# Side-chain swaps in a minibinder for a Parashewanella UPF0231 protein

A surface that mixes opposite charges with aromatic rings poses a problem of fit: a side chain that suits one neighbour may repel or crowd the next. This site on a UPF0231 family protein from Parashewanella presented such a mixture, spread over strands, helices and loops. None of the binders described here was made or tested, and all structures and binding effects were computed.

Target sequence: MDFEFRHSTFDDSIHAFFSMEHHALGRWFTEELSQQPDTISKIELVIEELQSGKRHEWKLIGRTLSLELHRDQALIVDNSLGIDCEEDLQEDMNLYDSELTATCGLEDFEQALMSFKSFVKN

Starting binder, 67 residues: DEEQARLLIELIRDALQRYNRYAFKAANTSNPKRRRIFESHMPLYAENAQKPRNGLVRALRAIARSQ

In silico complex, binder last:
């Protein structure tokens, strides 16, 4: 999983760029986490709990994108995809749209999170 | 400042592409609840396309003056 964080010196904003299949992860770091960086500590704790088996899943509902963490994976889903259970089957083809969903291993997500934490503090 | 100009161009392009994708999805969904949510994202990306404009103009002017 390839990623890069960049800083806009114009407005001090932080932007994440992930490889094509992980574009939704870049969106999540840019649009959600960078706006609430205090959340990083909570996510670190949740990852430890998932790895130790104290927790089985965790969700963070964002403004436009939501994060789901499981023992072995992280999932980003655009909030538009999970609205109606009855009608979702026809439009679930969008689950393969890298702008609306992304998945990676939990350890890969943790590495990206730690890299973001280091980037923000520097 | 070429690096900052390239970043700002990419941010504008990404925002416009996302705006157009949500507009396209809103126009092509048969689910009115899903249409409303696609449409609700469009103002965010319109704003994100506008915000870097002043910085980009400033960066391009700085590049032009360095020649």
């Amino acid at each position: 999983m390839d990623f890069e964080f960049r800083h806009s010196t114009f407005d001090d904003s932080i932007h994440a760029f992930f490889s094509m299949e992980h574009h939704a992860l870049g969106r999540w770091f840019t649009e959600e986490l960078s706006q609430q960086p205090d959340t990083i500590s909570k996510i670190e704790l949740v990852i430890e709990e998932l790895q130790s088996g104290k927790r089985h899943e965790w969700k963070l509902i964002g403004r436009t994108l939501s994060l789901e963490l499981h023992r072995d994976q992280a999932l980003i889903v655009d909030n538009s995809l999970g609205i109606d259970c009855e009608e979702d089957l026809q439009e679930d083809m969008n689950l393969y749209d890298s702008e609306l969903t992304a998945t990676c291993g939990l350890e890969d997500f943790e590495q990206a999170l730690m890299s973001f934490k280091s980037f923000v503090k520097n | 400042d070429e690096e900052q100009a390239r970043l700002l161009i990419e941010l504008i392009r990404d925002a416009l592409q996302r705006y157009n994708r949500y507009a396209f999805k809103a126009a092509n969904t048969s689910n009115p609840k899903r249409r409303r949510i696609f449409e609700s994202h469009m103002p965010l990306y319109a704003e994100n396309a506008q915000k870097p404009r002043n910085g980009l103009v400033r960066a391009l002017r700085a590049i032009a003056r360095s020649q």

The binder met the target through two helices and the loop between them. Each variant was built from the best design so far, called the parent, and compared with it. All swaps were in the binder.

## L7→Y + K33→L

In the L7→Y + K33→L variant, predicted recognition of the target was poorer than in the parent. Binder L7, in helix 1, had rested against target R6, S8 and F17, while K33, in helix 2, had only grazed target I83 and D84. The variant had no reliable placement. Tyrosine may have been too bulky for the strand surface, but neither swap was isolated.

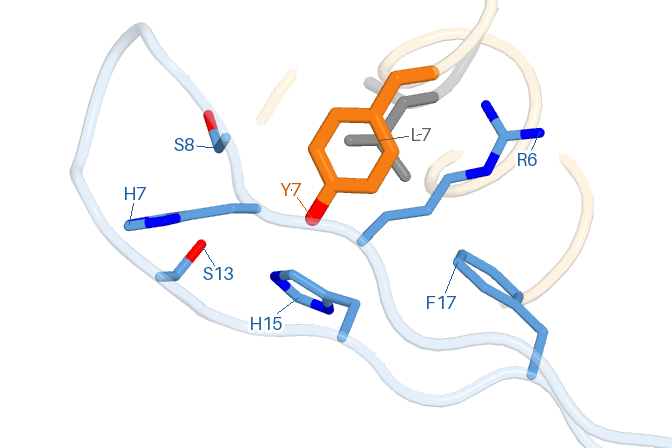
L7→Y near target R6, S8 and F17, with the old side chain gray, the new one orange and target residues blue. In every panel, a dashed line is a polar contact in that particular model; the text counts only contacts that most of the models share.

## L11→Q + T29→H

L11→Q + T29→H brought predicted binding down. Binder L11, in helix 1, had lain against target H15, and loop residue T29 had hydrogen-bonded to target E91. A more polar partner for the ring or a disturbed hydrogen bond could have been responsible, but the new complex was too uncertain to tell.

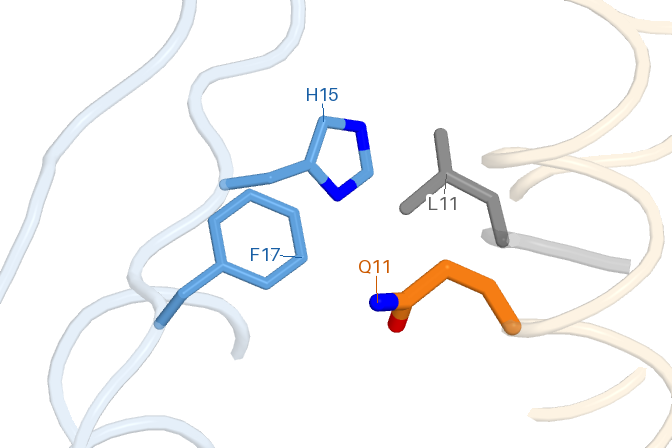
L11→Q beside target H15 and F17.

## L7→W + Y22→H

With L7→W + Y22→H, modelled binding weakened, and no dependable arrangement emerged. Binder Y22, in helix 1, had hydrogen-bonded to target R27 and D78 and touched L100. The shorter histidine might not have reached those partners, and tryptophan might have crowded the space leucine had filled.

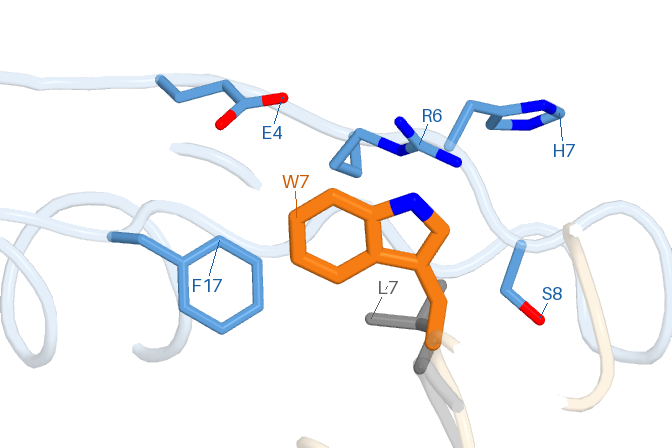
L7→W near target R6, H7, S8 and F17.

## L11→S + R58→F

Where L11→S + R58→F was made, predicted affinity slipped. Serine removed most of the hydrocarbon that had met target H15. Binder R58, in helix 2, had leaned on target F10, so phenylalanine could in principle have paired ring with ring, but the variant's position was too uncertain to show this.

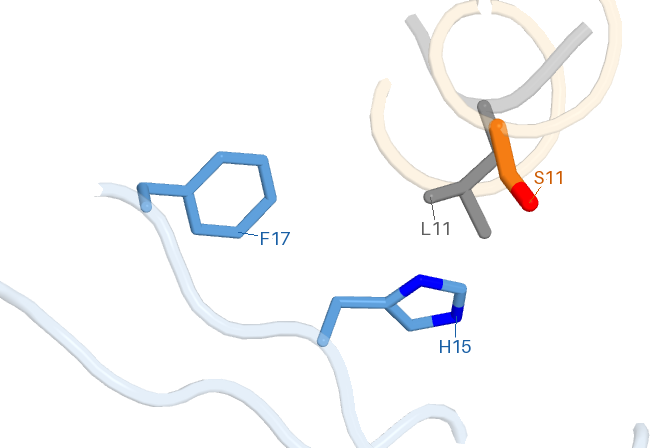
L11→S beside target H15 and F17.

## L7→P

The L7→P variant was predicted to recognize the target less well than the parent, and its contacts were unresolved. Proline lacks the backbone NH used in helical hydrogen bonding. It probably distorted helix 1 as well as giving up leucine's fit against target R6, S8 and F17.

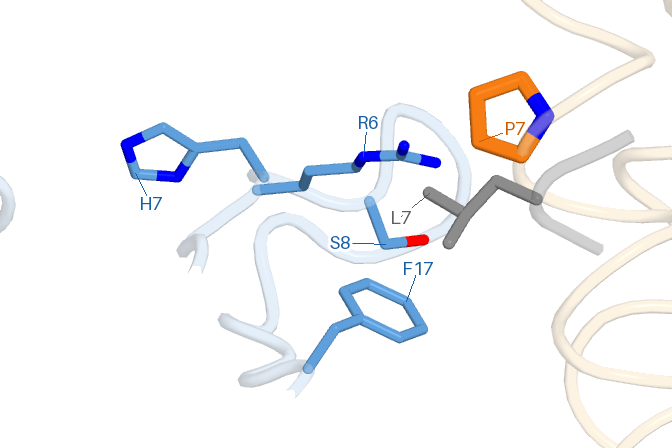
L7→P near target R6, H7, S8 and F17.

## R18→Q + S30→L

R18→Q + S30→L lowered computed binding and left the docking uncertain. Binder R18, in helix 1, had formed a salt bridge with target E99 while lying against the like-charged target R27. Glutamine removed both the charge attraction and the repulsion. Loop residue S30 had only brushed target E91, but its swap could also have mattered.

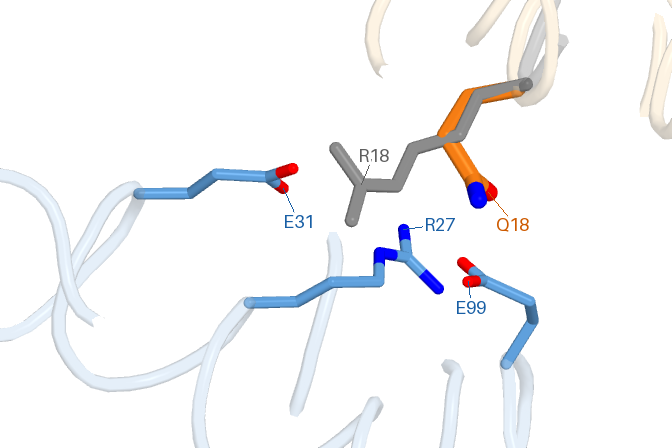
R18→Q, overlaid on the parent's pose, with target R27, E31 and E99.

## L7→W + T29→Y

With L7→W + T29→Y, predicted binding weakened. Large rings replaced both the leucine on the target's strands and the threonine bonded to target E91. Crowding at either place was plausible, although there was no trustworthy complex to confirm it.

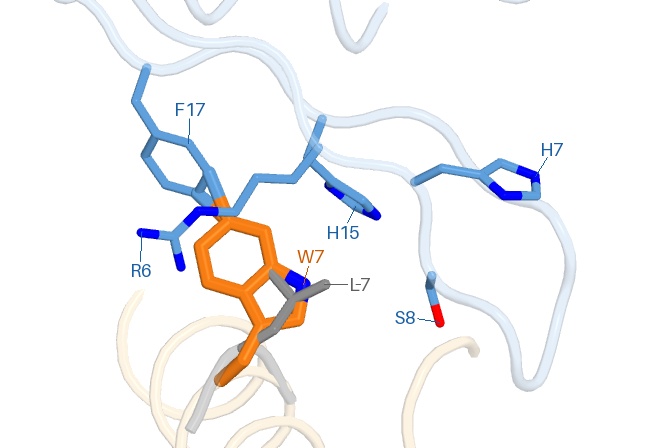
L7→W near target R6, S8, H15 and F17.

## L11→E

Where L11→E was made, expected affinity slipped, and the binder found no well-defined position. This swap isolated position 11, exchanging the hydrocarbon beside target H15 for a carboxylate. Shielding a charge from water is costly, so the result suggested a preference for nonpolar contact here.

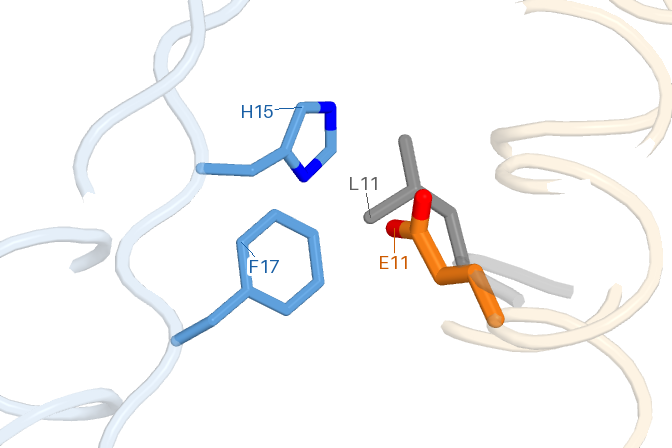
L11→E beside target H15 and F17.

## R18→Y + T29→I

In the R18→Y + T29→I variant, modelled recognition was poorer than in the parent. Tyrosine could not keep the salt bridge to target E99, and isoleucine had no hydroxyl to offer target E91. With the bound geometry unresolved, these losses could not be separated from the effect of added bulk.

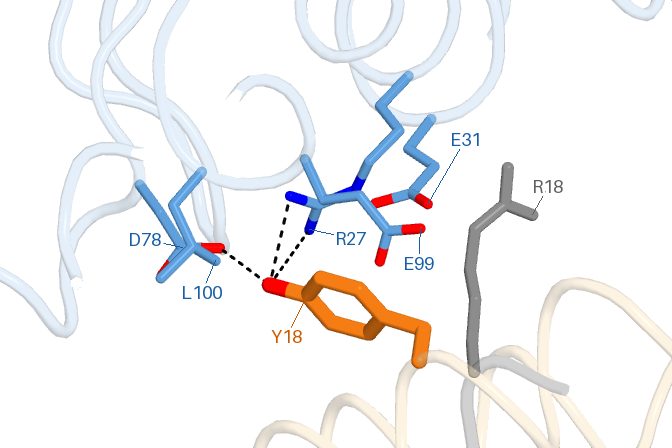
R18→Y among target R27, E31, D78, E99 and L100.

## R18→L

R18→L raised predicted binding, and this variant became the parent. Leucine lay against target R27 and E99, giving up the salt bridge but no longer holding a positive charge near R27. Elsewhere, binder R21 gained a salt bridge to target D97, binder R34 lost its hydrogen bond to the target S80 backbone, and binder I37 lost contact with target I83.

Charged side chains have hydrocarbon stems, and leucine probably fitted against these while relieving the repulsion. Neutrality was no guarantee, since the paired swaps with glutamine or tyrosine here had fared worse.

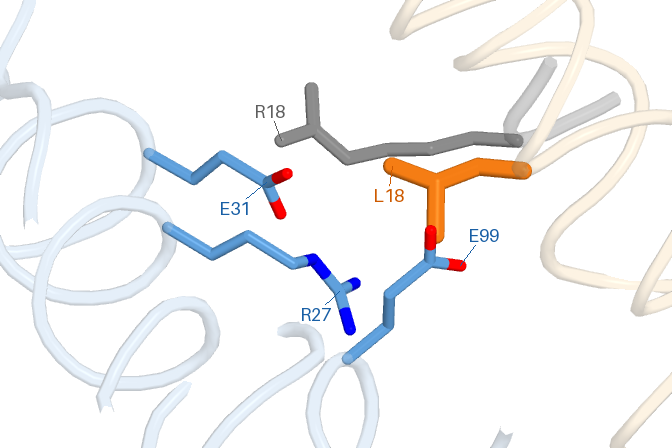
R18→L beside target R27, E31 and E99.

## L7→F

With L7→F, computed binding weakened relative to the new parent. Phenylalanine kept contact with target R6, S8 and F17 and added H15. Binder K25 gained a hydrogen bond to the target N94 backbone, and binder S30 bonded to target E91. However, binder Q4 lost its hydrogen bonds to the backbone of target H7 and T9. The ring may have displaced the start of helix 1, at a cost that outweighed the added contacts.

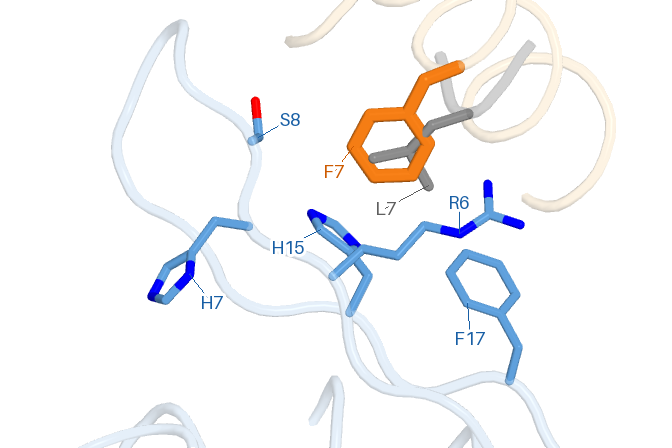
L7→F near target R6, S8, H15 and F17.

## A15→F + L44→F

Where A15→F + L44→F was made, predicted affinity fell sharply, with no reliable docking. Binder A15, in helix 1, had made no persistent target contact, and L44, in helix 2, had only skimmed target E31 and T64. Those contacts did not explain the loss, though the rings may have crowded the interface or the binder's own fold.

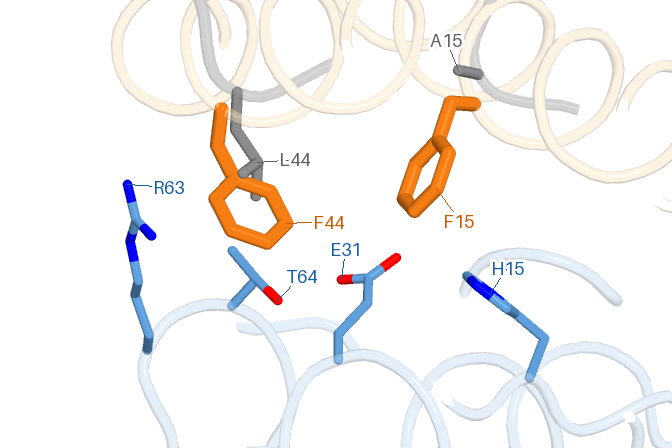
A15→F + L44→F, overlaid on the parent's pose, with target H15, E31, R63 and T64.

## R21→Y

In the R21→Y variant, predicted recognition was far poorer, and the complex was ill-defined. Binder R21, in helix 1, had formed a salt bridge with target D97. Neutral tyrosine could not replace it, which suggested that positive charge suited this acidic loop.

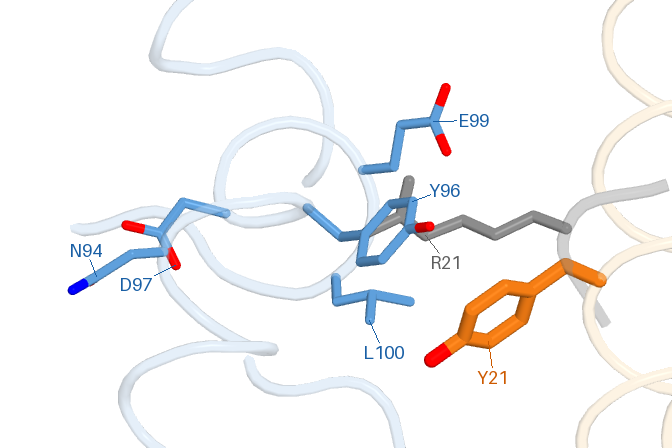
R21→Y near target N94, Y96, D97, E99 and L100.

## L18→H

L18→H sent modelled binding far below the parent's. Leucine had fitted against target R27 and E99, whereas the histidine variant could not be placed with confidence. Histidine is usually neutral but is polar and rigid, so the result supported the inference that aliphatic character mattered here beyond the absence of charge.

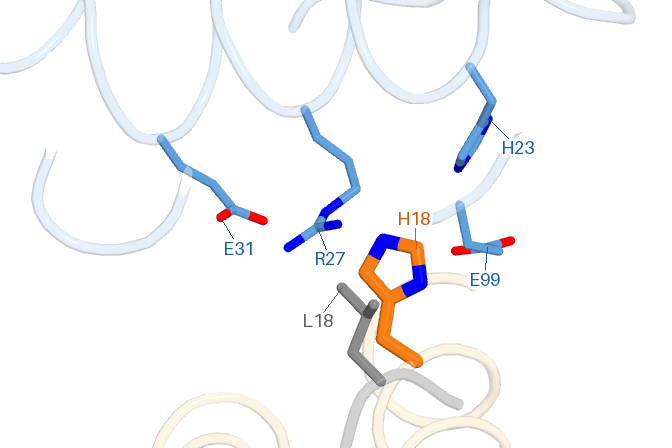
L18→H beside target H23, R27, E31 and E99.

## L44→E + R58→I

With L44→E + R58→I, predicted binding weakened. Binder L44's faint contact with target E31 and T64 gave way to a negative charge close to E31. Binder R58 had just reached target F10, while isoleucine made no lasting contact. Repulsion was a likely contributor, though the swaps were not separated.

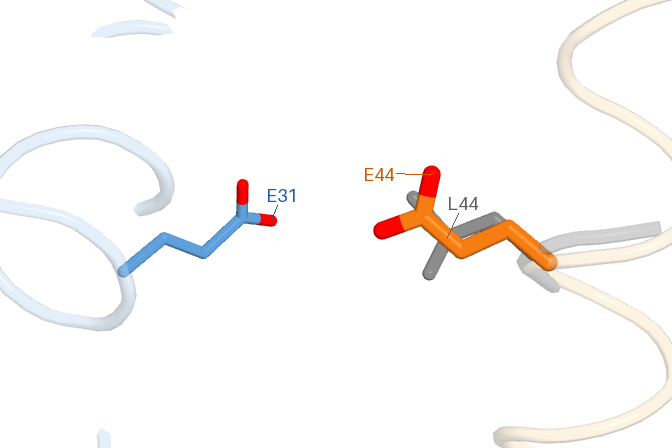
L44→E near target E31, with the parent overlaid on the variant's pose.

## Y22→H

Where Y22→H was made alone, computed affinity dropped steeply, and no convincing complex remained. Tyrosine had hydrogen-bonded to target R27 and D78 and rested against D78. Its hydroxyl can both accept and donate hydrogen bonds, and histidine probably lacked the reach to bridge these oppositely charged partners.

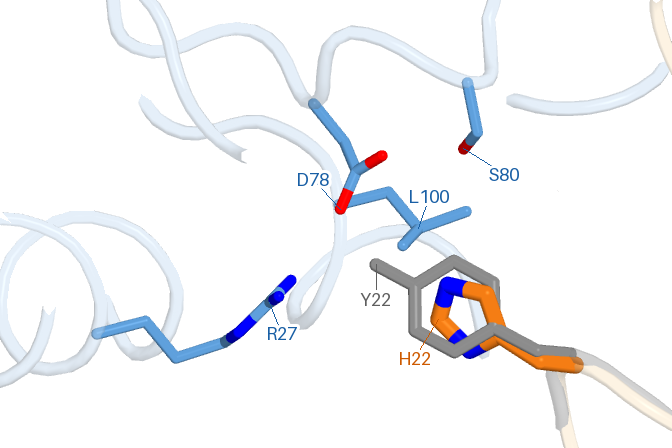
Y22→H, overlaid on the parent's pose, with target R27, D78, S80 and L100.

## Q17→E + L18→Q

In the Q17→E + L18→Q variant, expected recognition was far poorer than in the parent. Binder Q17, in helix 1, had lightly touched target E99, so glutamate risked repulsion, while glutamine at 18 replaced the nonpolar contact with target R27 and E99. Either could have hurt, but the new geometry was uncertain.

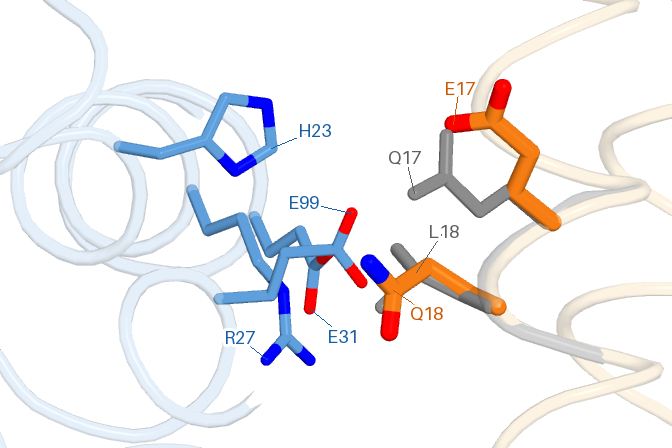
Q17→E + L18→Q, overlaid on the parent's pose, with target H23, R27, E31 and E99.

## L11→V + H41→Q

L11→V + H41→Q lifted predicted binding far above the parent's, and both swaps were kept. Binder L11 had contacted target H15 and F17, whereas valine retained only H15. In helix 2, H41 had pressed against target T64, which glutamine scarcely reached. These reduced contacts did not explain the gain. Less bulky side chains may have let the helices settle better, but neither swap could be credited alone.

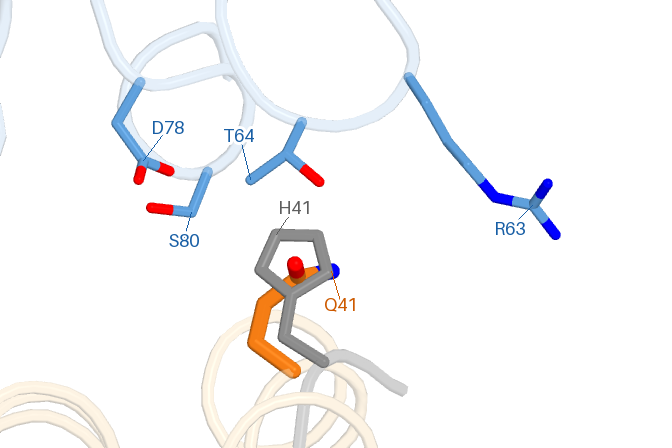
H41→Q near target R63, T64, D78 and S80.

## The design with L11→V + R18→L + H41→Q

The best design carried these three swaps and was predicted to bind far better than the starting binder, with a confidently modelled interface.

Final sequence: DEEQARLLIEVIRDALQLYNRYAFKAANTSNPKRRRIFESQMPLYAENAQKPRNGLVRALRAIARSQ

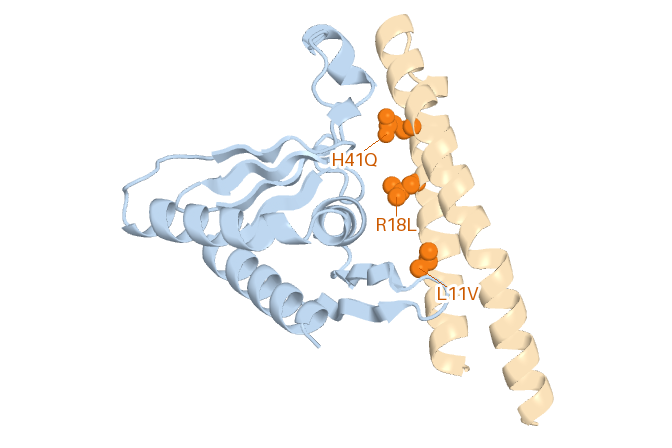
The final complex, with the target pale blue, the binder pale orange and the side chains changed by L11→V + R18→L + H41→Q as orange spheres.

## What the predictions favored

Helix 1 carried most of the modelled interface. Binder E3 and Q4 hydrogen-bonded along target R6, H7 and T9, and binder L7 covered target R6, S8, H15 and F17. The predictions favored leucine at 7 and a nonpolar residue at 11 against target H15, with the best result from V11 together with Q41.

Farther along, they favored aliphatic leucine at 18 against target R27 and E99, positive arginine at 21 for target D97, and tyrosine at 22 to bridge target R27 and D78. In helix 2, binder I37 and F38 lay against target S80, and binder Y45 hydrogen-bonded to target R27 and E31. Like E3 and Q4, these three were never varied, so their preferences remained unknown.

The predictions argued against aromatic rings or proline at 7, glutamate at 11, arginine or histidine at 18, tyrosine at 21 and histidine at 22. Paired swaps gave less certain warnings against neutral polar residues at 11, glutamine or tyrosine at 18, large rings at 15 and 44, and acidic side chains facing target E31 or E99.